Interviewer: The target is a GAF domain-containing protein from Bhargavaea, or possibly one domain of it: MNEPTIYQNVIDTLRERLGFDFMALAMEDAPSGFSVRWRVASGNLNNRYRRIVLRSGRGIAGTVFKTGKPLLVPHVDPGRHVPIVLDYPIVNTEGLTSIAAVPLYDSGRVKGVLLGGYRGGRAEMTETHCLEMAAASASVPGFDGKELVSR

The starting binder is a nanobody: QVQLVESGGGLAKPGGSLRLSCVATGTGVSFRELGWYRQAPGKDRELVAEINDDRTWTYADSVKGRFTISRDDAKNAVYLQMSDLKSEDTAVYYCNIWGILLFLNGDLLVLYWGQGTRVTVSS

The predicted pose of the binder on its target:
Amino acid sequence: MNEPTIYQNVIDTLRERLGFDFMALAMEDAPSGFSVRWRVASGNLNNRYRRIVLRSGRGIAGTVFKTGKPLLVPHVDPGRHVPIVLDYPIVNTEGLTSIAAVPLYDSGRVKGVLLGGYRGGRAEMTETHCLEMAAASASVPGFDGKELVSR
Amino acid sequence: QVQLVESGGGLAKPGGSLRLSCVATGTGVSFRELGWYRQAPGKDRELVAEINDDRTWTYADSVKGRFTISRDDAKNAVYLQMSDLKSEDTAVYYCNIWGILLFLNGDLLVLYWGQGTRVTVSS
């Protein structure tokens, strides 16, 4: 079974189940070890997320990857907070107004980041959403010791 | 839930003063870094000042000696005293707070932004 299709199917399912406008999975860029890339997105407005490369500590994914701590941004206005998007490129390219991101572990180390978001101010992410995302991360193949799953 | 209430913006003349306030409400949140950013129309956001929980601070070069940041942990507040205002200080000023909440096996980082308060300095 196709490995990329498995990740896409999982992220699509999680986005719909959790009711988010957008969901994405970032993973370590294995050849360099210095950067994090968004590998899979669901509900995306375009494919620009694929061009985002973040170092550890930079942006939403880089901050979660470096600290191992979930990150919550309850409210941001992309139109009014334009320079913030230079620090958080995914917010700009996807027009997100509220974001939660959680680390994905493998063998005690952060190996990925799962992000969920809302647009248009229709809802705000809370610590409860972070809990739901952390629980849902168990469904993502290749983390917390889980095997990749076909389909 | 943390809410940020910003106040103190408005119109000032060159050489004047304004004091910005940002008060955060909430329970279970430890405020680590508090700061002020500003953005003029058509320009990039710039850090104005920030203050850490250990009271170390950073100022933009353009405001050193004129602006003073302070925090009051008892009130969950951050302040920006702006003196000797110049026309180039005209901008929307945003309060920025990094907080920490208890979460599962550790900490949840929370980044709060205020709605902004406008400062206009004109002759």

Where do they meet?

Designer: Numbering each chain sequentially, the binder's CDR3 loop runs along the target's Lys69 to Pro74, pairing backbone to backbone with Pro70 and Leu72. It also reaches the helix bearing target Glu127, Cys130 and Leu131, while the nanobody framework lies against target Arg80 to Ile84. None of these binders has been made or assayed, so every structure and binding effect is a prediction.

Interviewer: What does L111I do in CDR3?

Designer: Predicted affinity increases. Like the leucine, Ile111 forms a backbone hydrogen bond with target Leu72 and packs against Val73 and Tyr88. It also reaches target Leu71, which binder Trp98 stops touching. Isoleucine branches close to the backbone and favors extended strands, which may suit this pairing. The variant becomes the parent sequence, the basis for mutation and comparison.

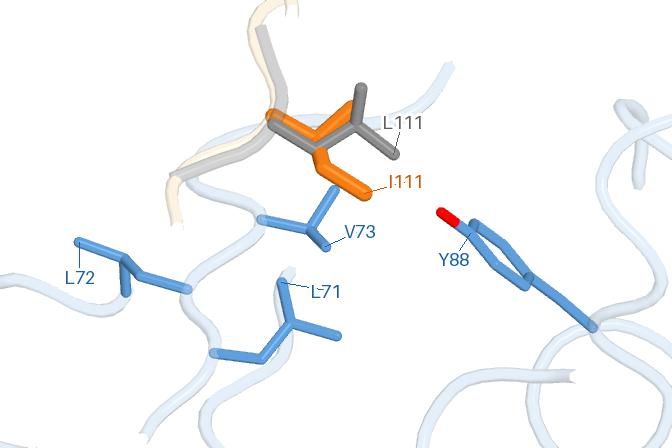
L111I beside target Leu71, Leu72, Val73 and Tyr88, with the old side chain gray, the new one orange and target residues blue. In every panel, a dashed line is a polar contact in that particular model; the text goes by what most predictions agree on, which may be fewer bonds.

Interviewer: And L104I, L108D and L109Q together?

Designer: That variant underperforms badly in silico, with no reliable binding pose. In the parent, Leu104 touches target Leu131, Leu108 lies against Pro70, Leu72 and Cys130, and Leu109 covers Lys69 and Leu71. Putting charged aspartate and polar glutamine on this largely nonpolar surface is plausibly costly, though the mutations cannot be judged separately.

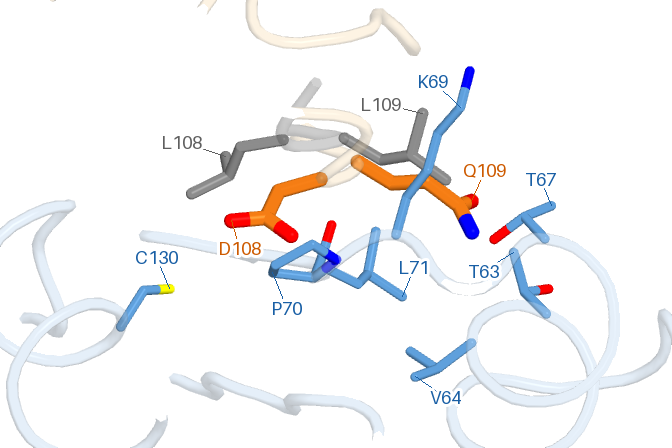
L108D and L109Q laid onto the parent's pose, near target Thr67, Lys69, Pro70, Leu71 and Cys130.

Interviewer: How about two tyrosines, F103Y and L108Y?

Designer: Predicted affinity decreases sharply. Binder Phe103 spans target Pro70, Glu127, Cys130 and Leu131, but Tyr103 keeps only Glu127 and Leu131, and Tyr108 loses target Leu72. The binder shifts, gaining contacts with target Thr67 and Leu86 while its Leu104 and Val110 lose their grip. The added bulk and hydroxyls may not fit where these neighbors share a surface.

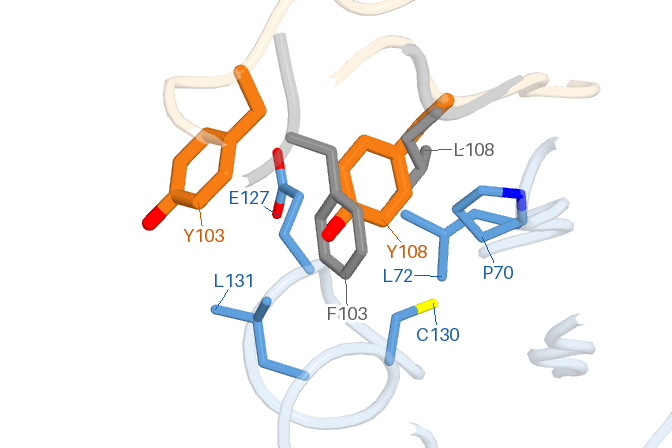
F103Y and L108Y with target Pro70, Leu72, Glu127, Cys130 and Leu131.

Interviewer: What about F103N alone?

Designer: It underperforms in silico. Asn103 only grazes target Glu127, giving up the ring's packing. Binder Leu104 also loses target Leu131, and Leu108 loses Cys130, despite new contacts with target Thr63 and Leu71. I infer that a small polar side chain cannot hold the loop against the helix as phenylalanine does.

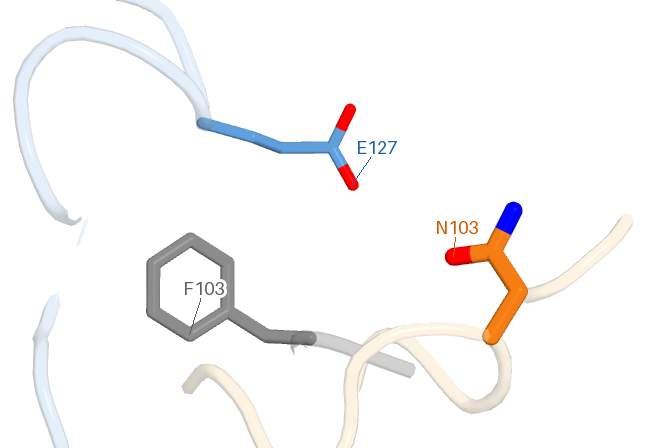
F103N near target Glu127, with the parent laid onto the new pose.

Interviewer: Does L108M change anything?

Designer: Predicted affinity is essentially unchanged. Met108 keeps the leucine's contacts with target Pro70, Leu72 and Cys130 and adds Glu127. A flexible hydrophobic chain of similar size seems to serve equally well, and the parent keeps leucine.

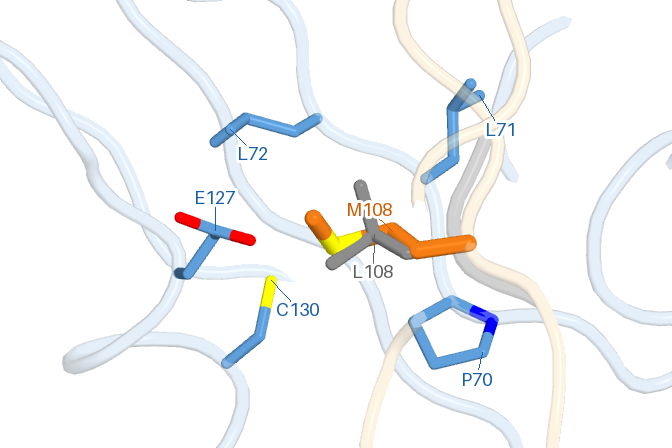
L108M among target Pro70, Leu71, Leu72, Glu127 and Cys130.

Interviewer: What happens with F103L and V110P?

Designer: Predicted affinity decreases steeply, and no dependable pose emerges. The variant replaces both the ring against the target helix and the valine against target Leu72 and Pro74. Proline restricts the backbone right between binder residues 109 and 111, which hydrogen-bond to the target. It could therefore spoil the pairing, although F103L may contribute.

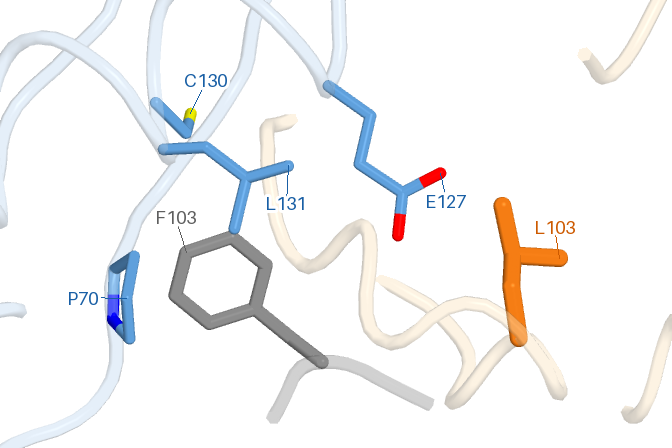
F103L laid onto the parent's pose, near target Pro70, Glu127, Cys130 and Leu131.

Interviewer: And N96Q, L102I and L109M?

Designer: The combination underperforms in silico. Gln96 loses the asparagine's faint contact with target Leu86, and position 102 only brushes Glu127 before and after. Met109 retains the backbone bonds and adds packing on target Thr63 and Thr67. These contacts don't explain the decline, and the parent stays.

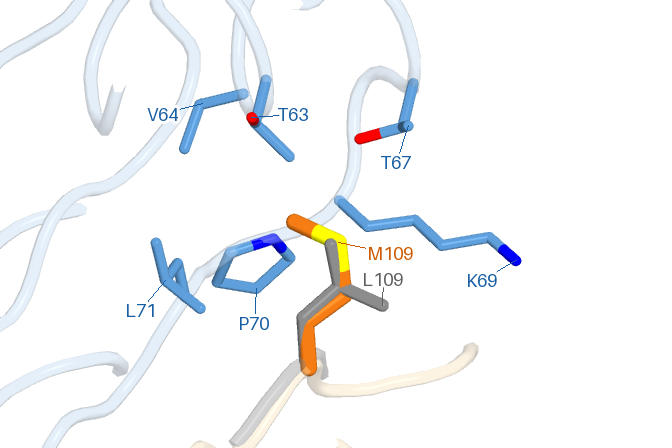
L109M beside target Thr63, Thr67, Lys69, Pro70 and Leu71.

Interviewer: What does L109F do by itself?

Designer: It performs on a par with the parent in silico. Phe109 extends to target Thr63 and Thr67 while keeping Lys69, Leu71 and the backbone bonds to Pro70 and Leu72. There appears to be room for a ring, but filling it brings no clear benefit, so leucine remains.

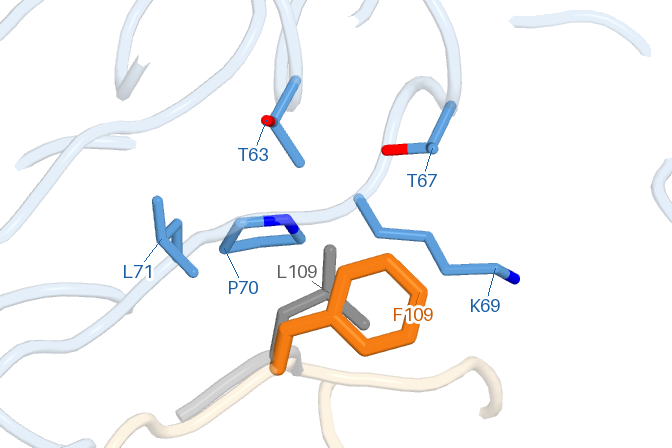
L109F beside target Thr63, Thr67, Lys69, Pro70 and Leu71.

Interviewer: And the same side chain two places along, I111F?

Designer: Here predicted affinity decreases. Phe111 keeps target Leu71 and the backbone bond to Leu72, but trades Val73 and Tyr88 for Leu86. Framework Trp113 also loses target Val76. Since isoleucine beats both leucine and phenylalanine, shape probably matters here beyond simple hydrophobicity.

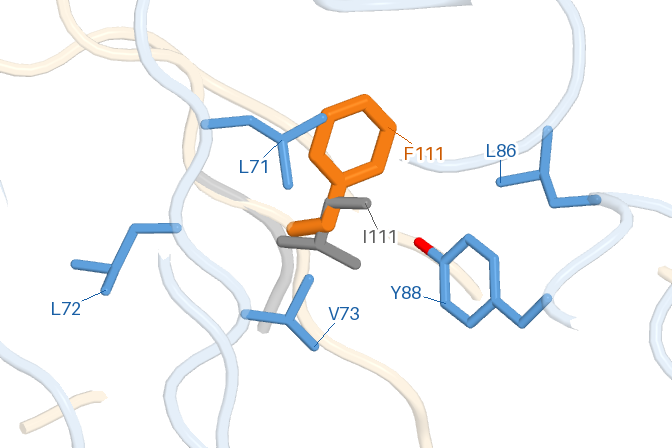
I111F with target Leu71, Leu72, Val73, Leu86 and Tyr88.

Interviewer: What if I111F comes with L108M and V110Y?

Designer: The variant underperforms by a wide margin in silico and has no credible pose. Alone, L108M is neutral and I111F costs less than this. That casts suspicion on a bulky tyrosine where valine meets target Leu72 and Pro74, though the mutations may also compound one another.

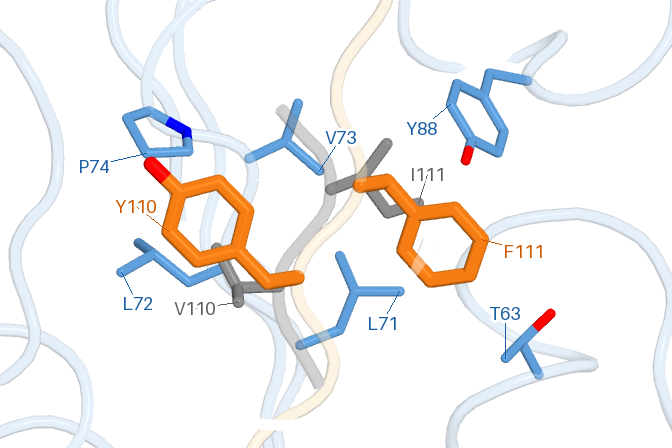
V110Y and I111F near target Leu71, Leu72, Val73, Pro74 and Tyr88.

Interviewer: How does V110I fare?

Designer: Predicted affinity holds steady. Ile110 rests on target Leu72 and Pro74 just as valine does, probably because both are compact and branched near the backbone. Framework Arg45 gains a hydrogen bond to target Arg80's backbone and packing on His81, without net benefit. Valine stays.

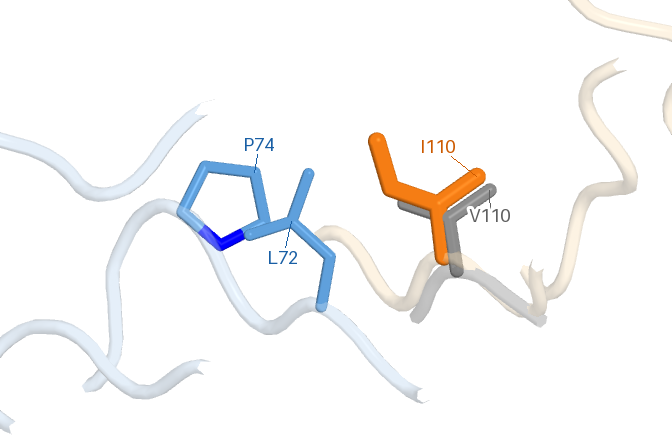
V110I against target Leu72 and Pro74.

Interviewer: What about N96R, L109A and Y112W?

Designer: There is a large decrease in predicted affinity, and the pose becomes uncertain. Alanine removes most of the side chain covering target Lys69 and Leu71. Arginine adds bulk and charge near target Leu86, and tryptophan enlarges the ring on Pro74. Any of these could be responsible.

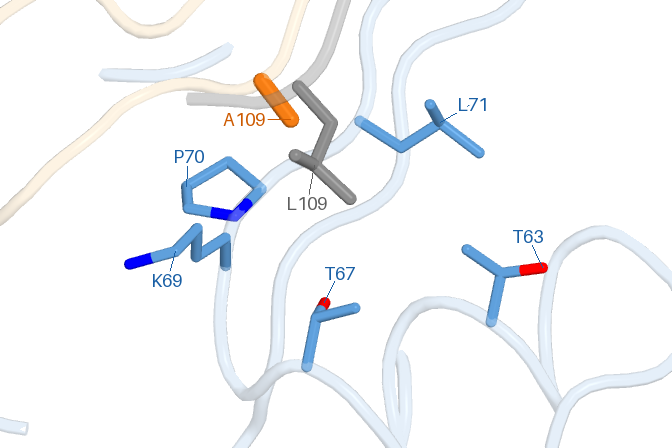
L109A near target Thr63, Thr67, Lys69, Pro70 and Leu71.

Interviewer: And L34M, D107H and L108I?

Designer: This variant outperforms the parent in silico. Position 34, in CDR1, has no persistent target contact either way. His107 still packs on target Lys69 but gives up aspartate's salt bridge. Ile108 keeps target Pro70 and Cys130, exchanging Leu72 for Glu127. Binder Leu109 gains target Thr67, while Phe103 loses Pro70 and Cys130. The contacts offer no clear cause, though the salt bridge from 107 seems dispensable. All three mutations enter the parent sequence.

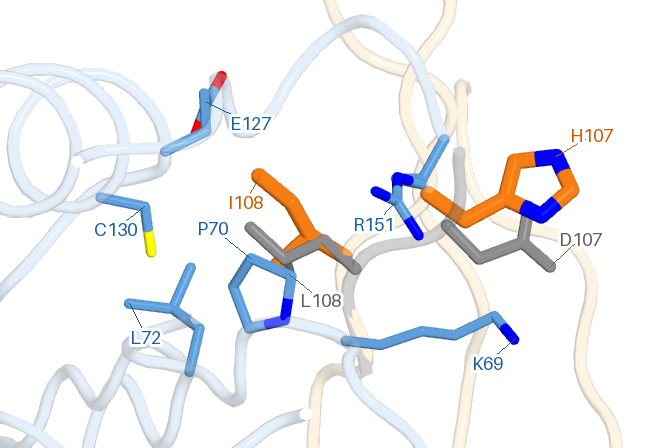
D107H and L108I with target Lys69, Pro70, Leu72, Glu127 and Cys130.

Interviewer: What does N105A do to that parent?

Designer: Predicted affinity barely moves. Asn105 only skims target Val149 and Arg151, and alanine makes no lasting contact. The side chain probably contributes little, and the mutation is not kept.

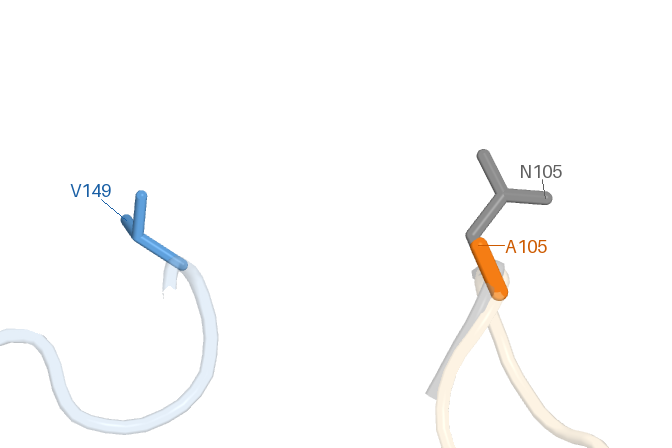
N105A near target Val149.

Interviewer: And the smaller side chains of L101V and L109T?

Designer: They match the parent in silico. Val101 loosens the contact with target Glu127. Thr109 loses target Thr67 and Lys69 but retains Leu71 and the backbone bonds to Pro70 and Leu72. Together with L109F, this suggests that the backbone at 109 matters more than the side chain's reach. Both leucines stay.

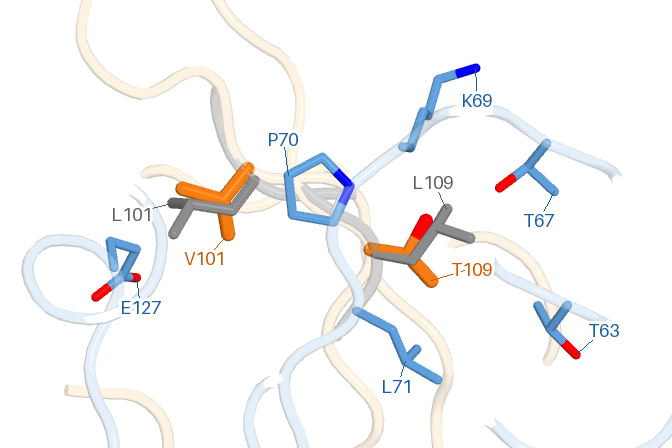
L101V and L109T with target Thr67, Lys69, Pro70, Leu71 and Glu127.

Interviewer: What comes of I100D with G106L?

Designer: Predicted affinity increases. Ile100 has no stable target contact, whereas Asp100 forms a salt bridge with target Lys69, which lost its acidic partner through D107H. Gly106 hardly reaches target Arg151, whereas Leu106 packs on Pro70. Either gain could outweigh the contacts lost elsewhere, including binder Leu104's with target Leu131. Both mutations join the parent sequence.

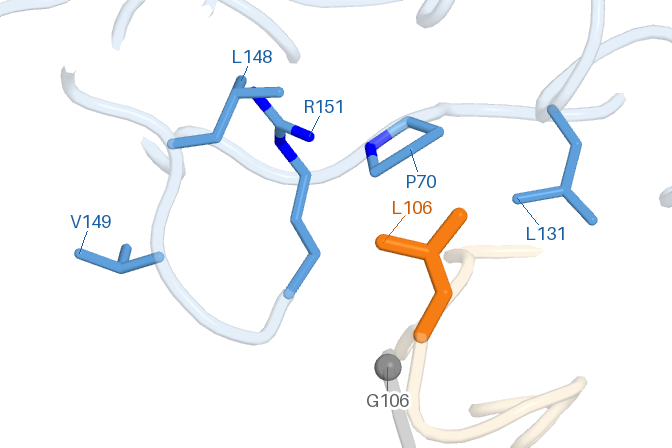
G106L with target Pro70, Leu131, Leu148, Val149 and Arg151.

Interviewer: How about I108W and V110F?

Designer: They underperform severely in silico, leaving no trustworthy pose. Ile108 fits against target Pro70, Glu127 and Cys130, and Val110 against Leu72 and Pro74. Large rings probably crowd these spots and obstruct the backbone pairing. That agrees with the tyrosine variants, although no aromatic appears alone at either position.

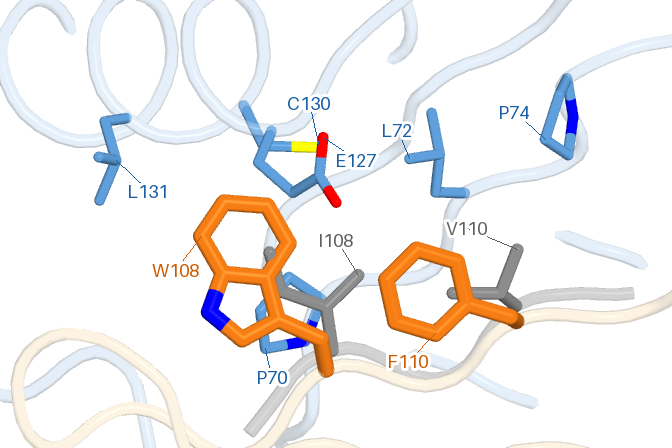
I108W and V110F near target Pro70, Leu72, Pro74, Glu127 and Cys130.

Interviewer: And F103E with Y112I?

Designer: Predicted affinity decreases. In this parent, Phe103 packs on target Glu127, Thr128 and Leu131. Glu103 keeps only Glu127, bringing like charges together, and Ile112 loses the tyrosine's contact with target Pro74. Binder Asp100 loses its salt bridge, and Leu106 moves from target Pro70 to Cys130. Repulsion and lost packing are both plausible causes, and neither mutation is kept.

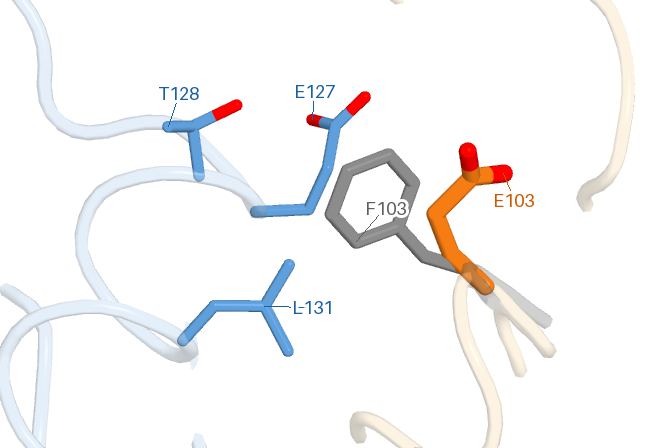
F103E beside target Glu127, Thr128 and Leu131.

Interviewer: Which design is best overall?

Designer: The one carrying L34M, I100D, G106L, D107H, L108I and L111I. It far outperforms the starting nanobody in silico, though confidence in its modelled interface is only moderate.

Its sequence is: QVQLVESGGGLAKPGGSLRLSCVATGTGVSFREMGWYRQAPGKDRELVAEINDDRTWTYADSVKGRFTISRDDAKNAVYLQMSDLKSEDTAVYYCNIWGDLLFLNLHILVIYWGQGTRVTVSS

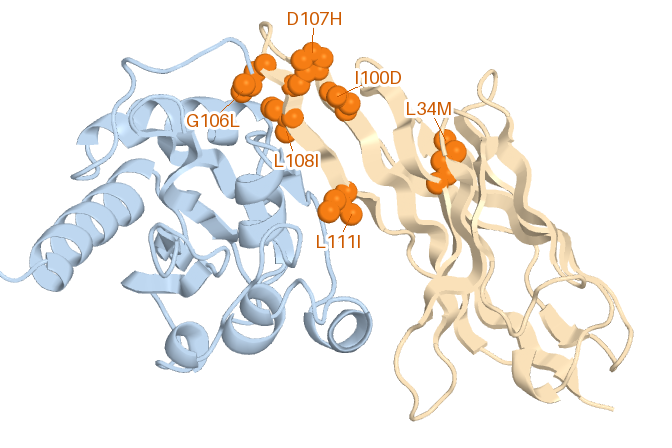
The final complex, with the target pale blue, the binder pale orange and side chains that differ from the start as orange spheres.

Interviewer: So what does this target want from a binder?

Designer: The predictions favor an extended CDR3 segment, with the backbone of binder residues 109 and 111 hydrogen-bonded to target Pro70 and Leu72. Around that pairing they favor moderately sized hydrophobic side chains: isoleucine, leucine or methionine at 108, valine or isoleucine at 110, and isoleucine at 111, against target Leu71 and Val73. Position 109 is more forgiving, accepting leucine, phenylalanine or, alongside L101V, threonine.

They also favor keeping binder Phe103 on the helix around target Glu127 and Leu131, and probably Tyr112 on target Pro74. An aspartate at 100 facing target Lys69 and a leucine at 106 on Pro70 are favored as a pair.

The clearest things to avoid are asparagine at 103 and phenylalanine at 111. On the weaker evidence of combined mutations, the predictions also disfavor aromatics at 108 or 110, proline at 110, and acidic side chains at 103 or 108.